Side-chain changes in a helical minibinder

The starting design was an 88-residue minibinder that lay against its target mainly through its second and fourth helices. The target was a pyridoxamine 5'-phosphate oxidase N-terminal domain-containing protein from Pseudonocardiaceae. All structures and outcomes described here were computed by a model, and none was measured in a laboratory.

Target sequence: MTAALLDRGAPGHAHVAARLAAEPVIWLTTVGDDARPHSVPVWFLFADPEILIFSRPDTAKVARLRDRPGVCLSLDTAASGTNVVLAEGDAAPAVEPSEPELREFGEKYREMLGDQELDGWRQVFARPLRVRLRRIVAWRVGPGGLERVAVRAG

Starting design: SRRERRAGLTPEERERRFRRTFLNAAFLRAQLLAEGADDPASLRAIRLLGEYIGIYRTDPLNDSEINDLMVEMTDVIDEWMRAAVAAQ

Predicted structure:
Amino acid sequence: MTAALLDRGAPGHAHVAARLAAEPVIWLTTVGDDARPHSVPVWFLFADPEILIFSRPDTAKVARLRDRPGVCLSLDTAASGTNVVLAEGDAAPAVEPSEPELREFGEKYREMLGDQELDGWRQVFARPLRVRLRRIVAWRVGPGGLERVAVRAG
Amino acid sequence: SRRERRAGLTPEERERRFRRTFLNAAFLRAQLLAEGADDPASLRAIRLLGEYIGIYRTDPLNDSEINDLMVEMTDVIDEWMRAAVAAQ
Repeated sequence: MTAALLDRGAPGHAHVAARLAAEPVIWLTTVGDDARPHSVPVWFLFADPEILIFSRPDTAKVARLRDRPGVCLSLDTAASGTNVVLAEGDAAPAVEPSEPELREFGEKYREMLGDQELDGWRQVFARPLRVRLRRIVAWRVGPGGLERVAVRAG
Repeated sequence: SRRERRAGLTPEERERRFRRTFLNAAFLRAQLLAEGADDPASLRAIRLLGEYIGIYRTDPLNDSEINDLMVEMTDVIDEWMRAAVAAQ
């Protein structure tokens, strides 16, 4: 068991955890053989210090991870850069997630799935990927000024 | 009609379903574009979802027209999902 990166008692960390829990889409950046980055939006489940993603198995993002597991993850900055979460880590194909993890993922996306079951959705998005996070940098600007978070795995 | 199938929903339920459908449409289109998907089913989904998102953004729509748009987007997403399963 690895230690969490966020401490809910520390300033700003609860906000970062809340954003990662609530936001439906994160942008995953992978790097190919030519050292060029590629960004793709994905659904995800944050369980500190990891992120679970389901991908289509025969896509370039999955192929890139075989040799280059380093990834960046970013939450949308709809507030013009004033409420940002950036994360870095290493991604790899994962074994089948546990039943509790699948229930949690399904609960996060219940509204988005609508009448679909998670198992049906997973017939298309069949490749679980797990990102072990090494670093989170986040900030927001509000009435009280700038709040910053920067954490690294030990 | 698709409008008639939706007539039993409360206004709040219709809004939630539309928001869900719109977000799913935007997400699928964005993912397919970002991945450079070029198979026929993906190209069709990119085109149609783009058209429907554009109609929502530019046209004044009444509740019936919003419901029709939701149904059309749902049909495109479902068709794409079926094609993706069949290609495996």

On binder helix 2, R20, L23 and N24 gathered around target M112, while F27 rested against target V25, P41, V42 and W43. Further along, Q31 hydrogen-bonded to the backbone of target P41, A34 and E35 touched target V40, and E35 formed salt bridges with target R56 and K61. On helix 4, W80, M81 and A84 met a hydrophobic target patch comprising W121, V124 and F125. The binder's terminal Q88 hydrogen-bonded to the backbone of target Q123.

The first design carried the binder mutation N24F, and predicted binding was essentially unchanged. The asparagine had touched target M112 and hydrogen-bonded to its backbone, whereas the phenylalanine lay against target W43. The new aromatic contact may have compensated for those lost. The starting design remained the running best.

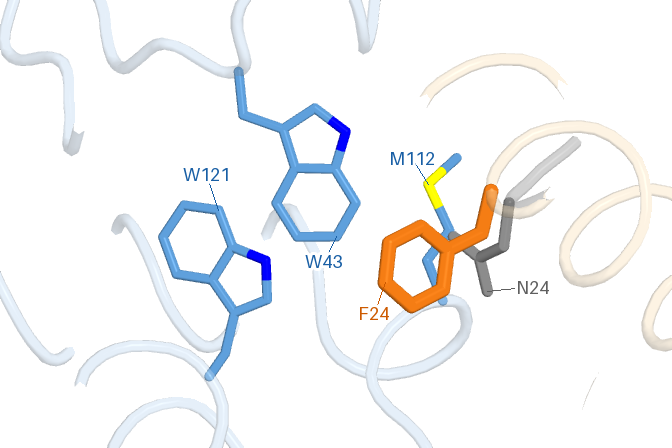
N24F near target W43, M112 and W121, with the old side chain in gray, the new one in orange and target residues in blue. In every panel, a dashed line is a polar contact in that particular model; the discussion ignores those that don't recur across predictions.

F27L, in helix 2, greatly reduced predicted binding. The phenylalanine had spanned target V25, P41, V42 and W43, but with leucine the model could not place the binder reliably. Leucine is also hydrophobic, so the site probably needed the breadth of an aromatic ring. F27 was retained.

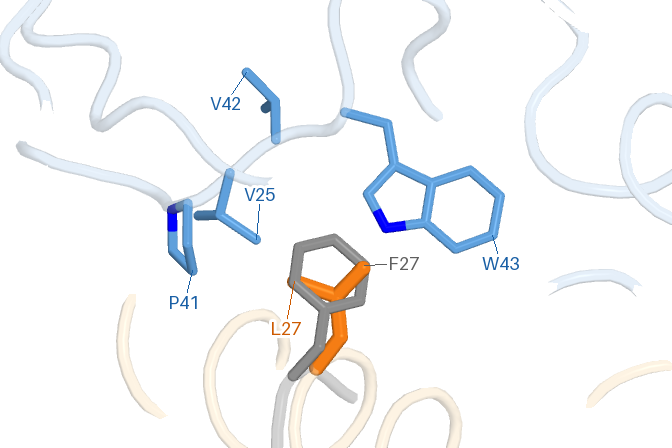
F27L with target V25, P41, V42 and W43.

With R6Y in helix 1, the design was more likely to bind, by the model. Neither the arginine nor the tyrosine made a consistent target contact, although binder M81, far along the chain, gained one with target F125. The contacts did not clearly explain the improvement. This design became the running best.

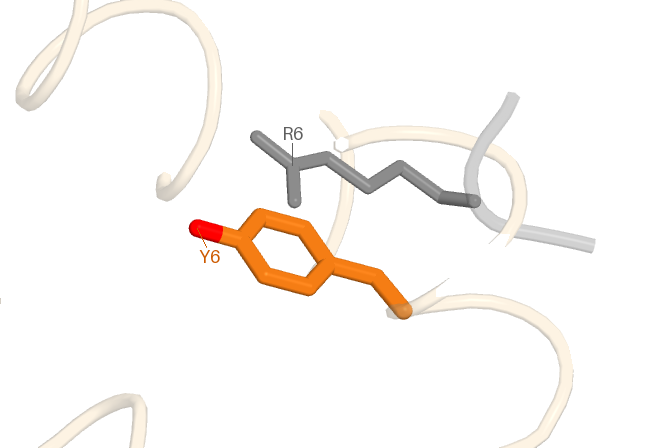
R6Y, with no target residue near enough to be shown.

The next design combined F27V in helix 2 with M81W and A84V in helix 4, and predicted binding fell sharply. Binder V27 still reached target V25 and P41 but no longer V42 or W43. Binder W81 added target G120 to the methionine's contacts, and V84 stayed against target V124. Elsewhere, binder L23 gained contacts, while the salt bridge from binder R5 to target D115 was among the losses. Removal of the ring at position 27 was a plausible cause, given F27L, but the three mutations were not separated. None was kept.

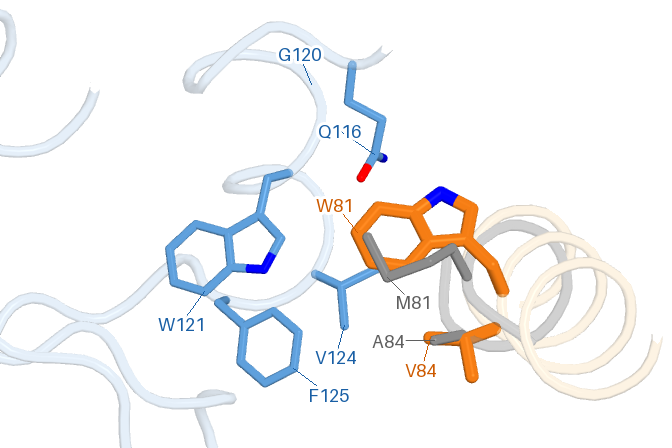
M81W and A84V beside target G120, W121, V124 and F125.

R20G, in helix 2, greatly improved predicted binding. The arginine had lain against target E111 and M112 and formed a salt bridge with E111, whereas glycine hardly reached either. Its neighbors took over: binder R17 paired with target D115, binder R19 paired with target E111, and binder L23 settled against target M112. Removing a long side chain may have let this stretch of helix seat better, so that other arginines could reach the acidic residues. The running best now carried R6Y and R20G.

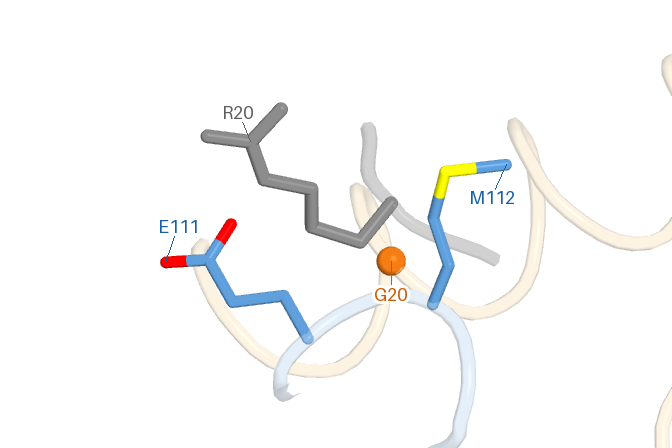
R20G beside target E111 and M112.

Predicted binding stayed about the same with E65Q, which removed a negative charge from helix 4. Neither side chain engaged the target consistently, in keeping with a position outside the interface. A hydrogen bond appeared between binder Y6 and target D115 without evident benefit, and the mutation was not carried forward.

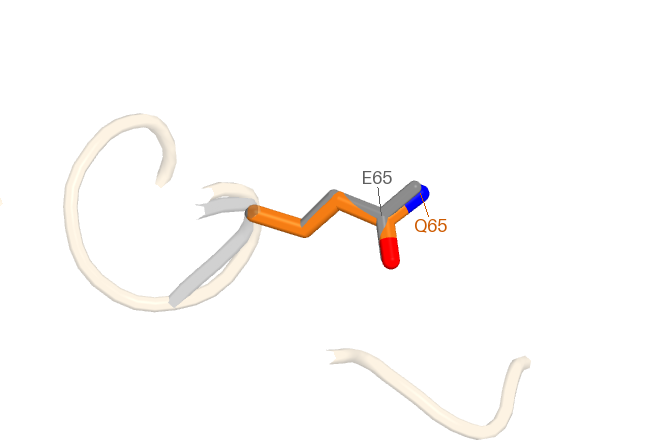
E65Q, with no target residue within drawing distance.

R5F, L32F and I77K, in helices 1, 2 and 4 respectively, together made the design far less likely to bind, by the model. Binder R5 had formed a salt bridge with target D115, while L32 and I77 had only grazed target R56 and Q116, respectively. The variant had no dependable modelled position, so its contacts could not be read. Phenylalanine cannot replace an ion pair, but added bulk at position 32 or a charge at 77 could equally have been responsible. The running best stood.

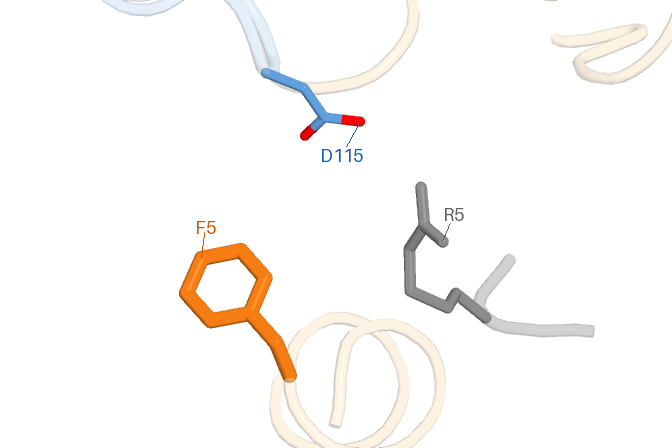
R5F near target D115, with the variant superimposed on the earlier design's pose.

N24I, in helix 2, reduced predicted binding. In the running best, the asparagine touched target W43 and M112 and hydrogen-bonded to the M112 backbone. Isoleucine kept both neighbors and added target W121, but its side chain could not form the hydrogen bond. That loss was an incomplete explanation, because N24F had given up the same bond without penalty in the starting design. Isoleucine's branched shape, or the altered surroundings after R20G, may have mattered. N24 stayed.

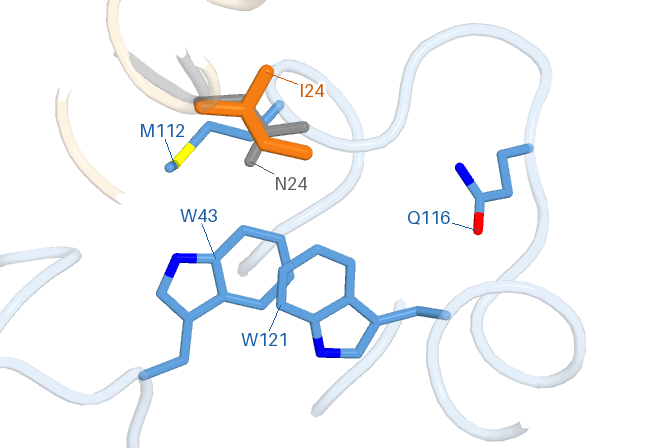
N24I among target W43, M112, Q116 and W121.

G20K placed a lysine in helix 2, and predicted binding was greatly reduced. The lysine pressed against target E111 and M112, much as the original arginine had. Binder R16 replaced R19 as the salt-bridge partner of target E111, and binder N24 lost contact with target W43. Although a positive charge beside a glutamate looks attractive, both lysine and arginine fared much worse than glycine, suggesting that space mattered more than charge here. Glycine was retained.

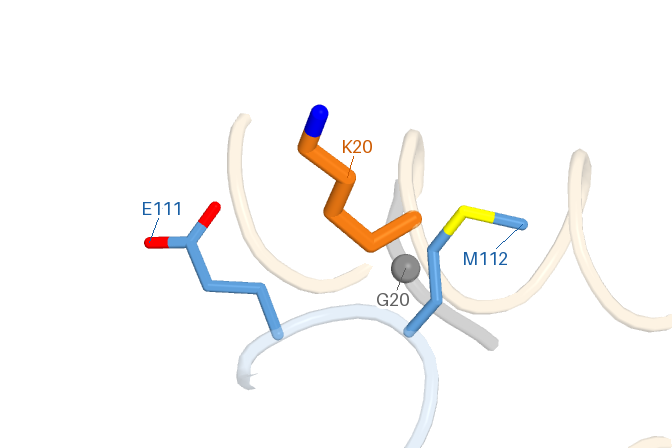
G20K beside target E111 and M112.

A design with L23F and L32V in helix 2 and Q88E at the terminus was less likely to bind, by the model. Binder F23 touched target M112 as leucine had, and V32 lost the marginal contact with target R56. Binder E88 only skimmed target P57, Q123 and V124, without the hydrogen bond to the Q123 backbone; a charged glutamate, unlike glutamine, has no side-chain hydrogen to donate. Other contacts shifted both ways, with binder Q31 gaining target F125 and binder W80 losing it. No single mutation could be blamed, and all were dropped.

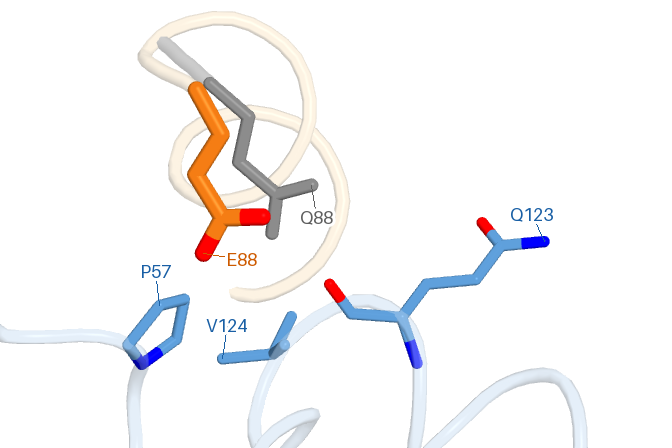
Q88E near target P57, Q123 and V124.

Combining Q31F in helix 2 with the loop mutations D59T and Q88R brought a large reduction in predicted binding. The model found no convincing arrangement for the complex. Binder Q31 and Q88 had hydrogen-bonded to the target backbone at P41 and Q123, whereas D59 had made no lasting contact. Replacing both glutamines with larger residues may have disturbed these polar attachments, though the individual effects were unresolved. The running best was kept.

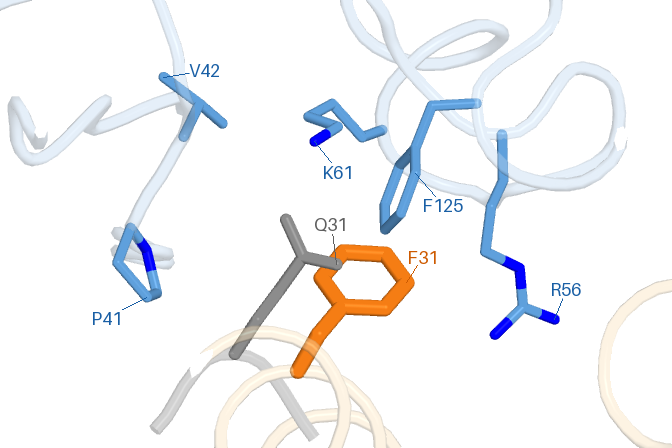
Q31F with target P41, V42, R56, K61 and F125.

F27W left predicted binding about where it was. In the running best, this helix 2 phenylalanine touched target V25, V42 and W43. Tryptophan contacted target V25, P41, W43, W121 and F125 and hydrogen-bonded to the P41 backbone, while binder N24 lost its contact with target W43. Taken with F27L, this suggested that the site favored a large aromatic side chain, with no net reward for further contacts. Phenylalanine remained in the running best.

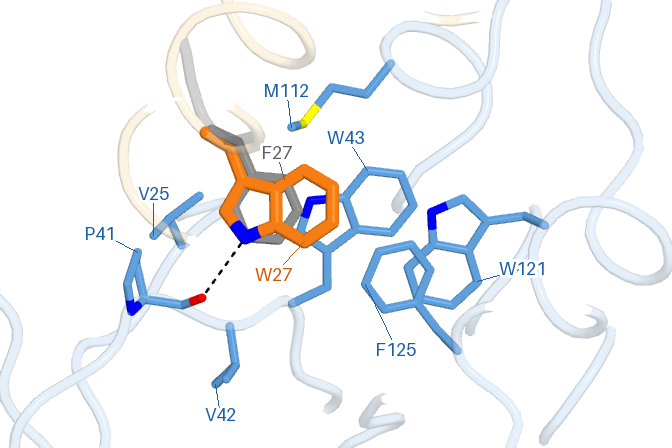
F27W among target V25, P41, V42, W43, W121 and F125.

The model judged a design with G20W and A30Y in helix 2 and M81F in helix 4 much less likely to bind. Yet each new ring added contacts. Binder W20 met target P24, E111 and M112 and hydrogen-bonded to E111; binder Y30 lay against target W27 and P41; and binder F81 reached target F125 as well as W121 and V124. Meanwhile, binder R19 lost its salt bridge to target E111, and binder N24 and Q31 lost packing against target W43 and P41. Crowding at position 20 would fit the arginine and lysine results, although the other mutations may have contributed. None was adopted.

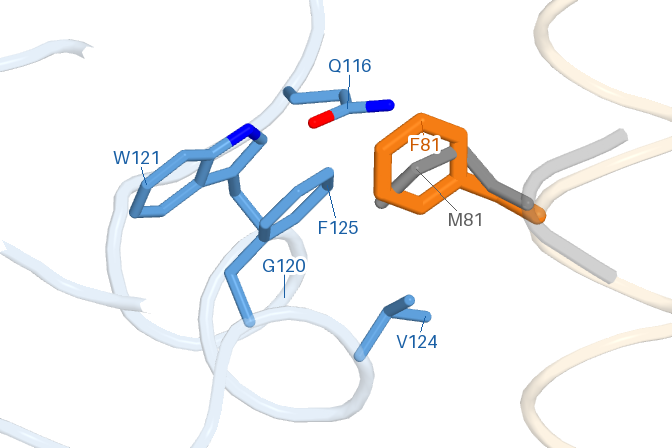
M81F beside target W121, V124 and F125.

T21I in helix 2, Y56V in helix 3 and D59T in a loop together improved predicted binding. Isoleucine, like threonine before it, only brushed target E111, and positions 56 and 59 had no persistent target contact before or after. Binder Y6 gained a hydrogen bond to target D115, but that bond had also appeared with E65Q without benefit. The contacts therefore left the gain unexplained, and an effect on the binder's own fold was one possibility. All three mutations entered the running best.

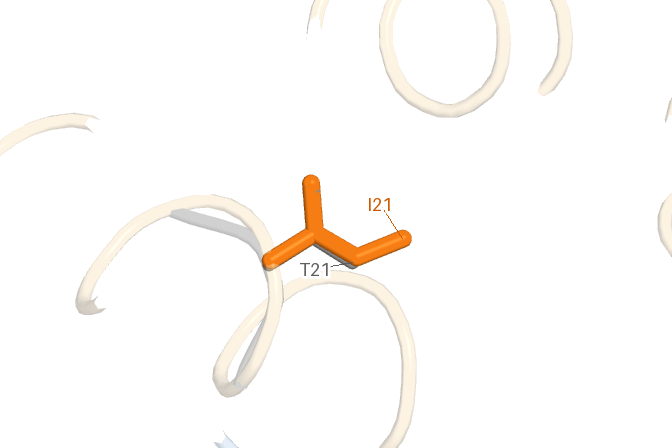
T21I, with no target residue close enough to appear.

Q31N shortened a helix 2 side chain by one carbon, with little change in predicted binding. Asparagine preserved the hydrogen bond to the backbone of target P41 but gave up the packing against it. The bond from binder Y6 to target D115 and the salt bridge from binder E35 to target R56 also disappeared. The amide group may thus have mattered more than the length of its stalk. Q31 was kept.

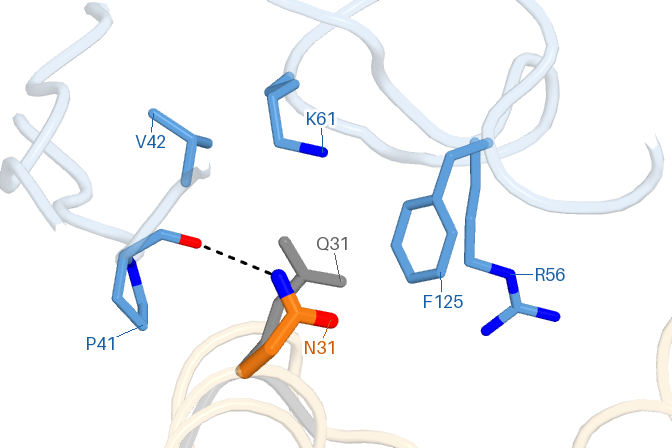
Q31N with target P41, V42, R56, K61 and F125.

With M81G in helix 4, the design was about as likely to bind as the running best, by the model. Methionine had covered target W121, V124 and F125, whereas glycine scarcely reached V124. Binder V85 took over from A84 in contacting target V124, so neighboring residues may have compensated for the missing side chain. The running best did not change.

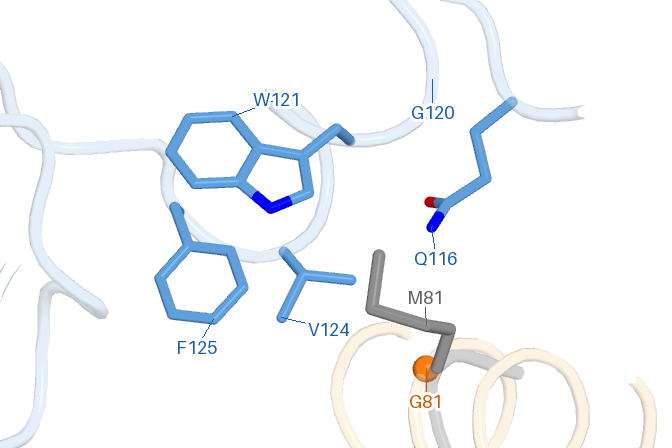
M81G beside target W121, V124 and F125.

The best design overall carried R6Y, R20G, T21I, Y56V and D59T. Its predicted binding was greatly improved over the start, and the model placed its interface with confidence.

Final design: SRRERYAGLTPEERERRFRGIFLNAAFLRAQLLAEGADDPASLRAIRLLGEYIGIVRTTPLNDSEINDLMVEMTDVIDEWMRAAVAAQ

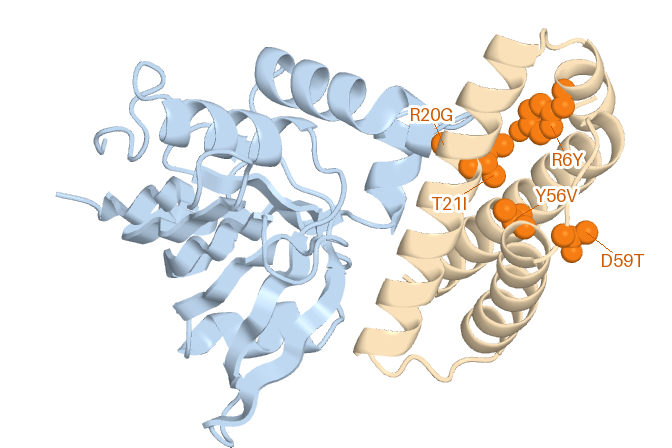
The whole final complex, with the target in pale blue, the binder in pale orange and side chains that differ from the start as orange spheres.

For this target, the predictions favored a large aromatic residue at binder position 27, either phenylalanine or tryptophan, against the hydrophobic surface around target V25, P41 and W43. They favored glycine over long side chains at position 20, opposite target E111 and M112. Amides that hydrogen-bonded to the target backbone suited binder positions 24, 31 and 88, although phenylalanine was tolerated at 24 in the starting design and position 88 was never changed alone.

Around this core, the best design set binder R2, R5 and R17 against acidic target D115, binder E35 against basic target R56 and K61, and binder W80 against target R56, V124 and F125. None of these binder residues was tested individually, and the neutral result of M81G showed that a well-packed side chain could be dispensable. The predictions argued against smaller aliphatic residues at binder position 27, isoleucine at 24 and bulk at 20, even where the latter two made additional contacts.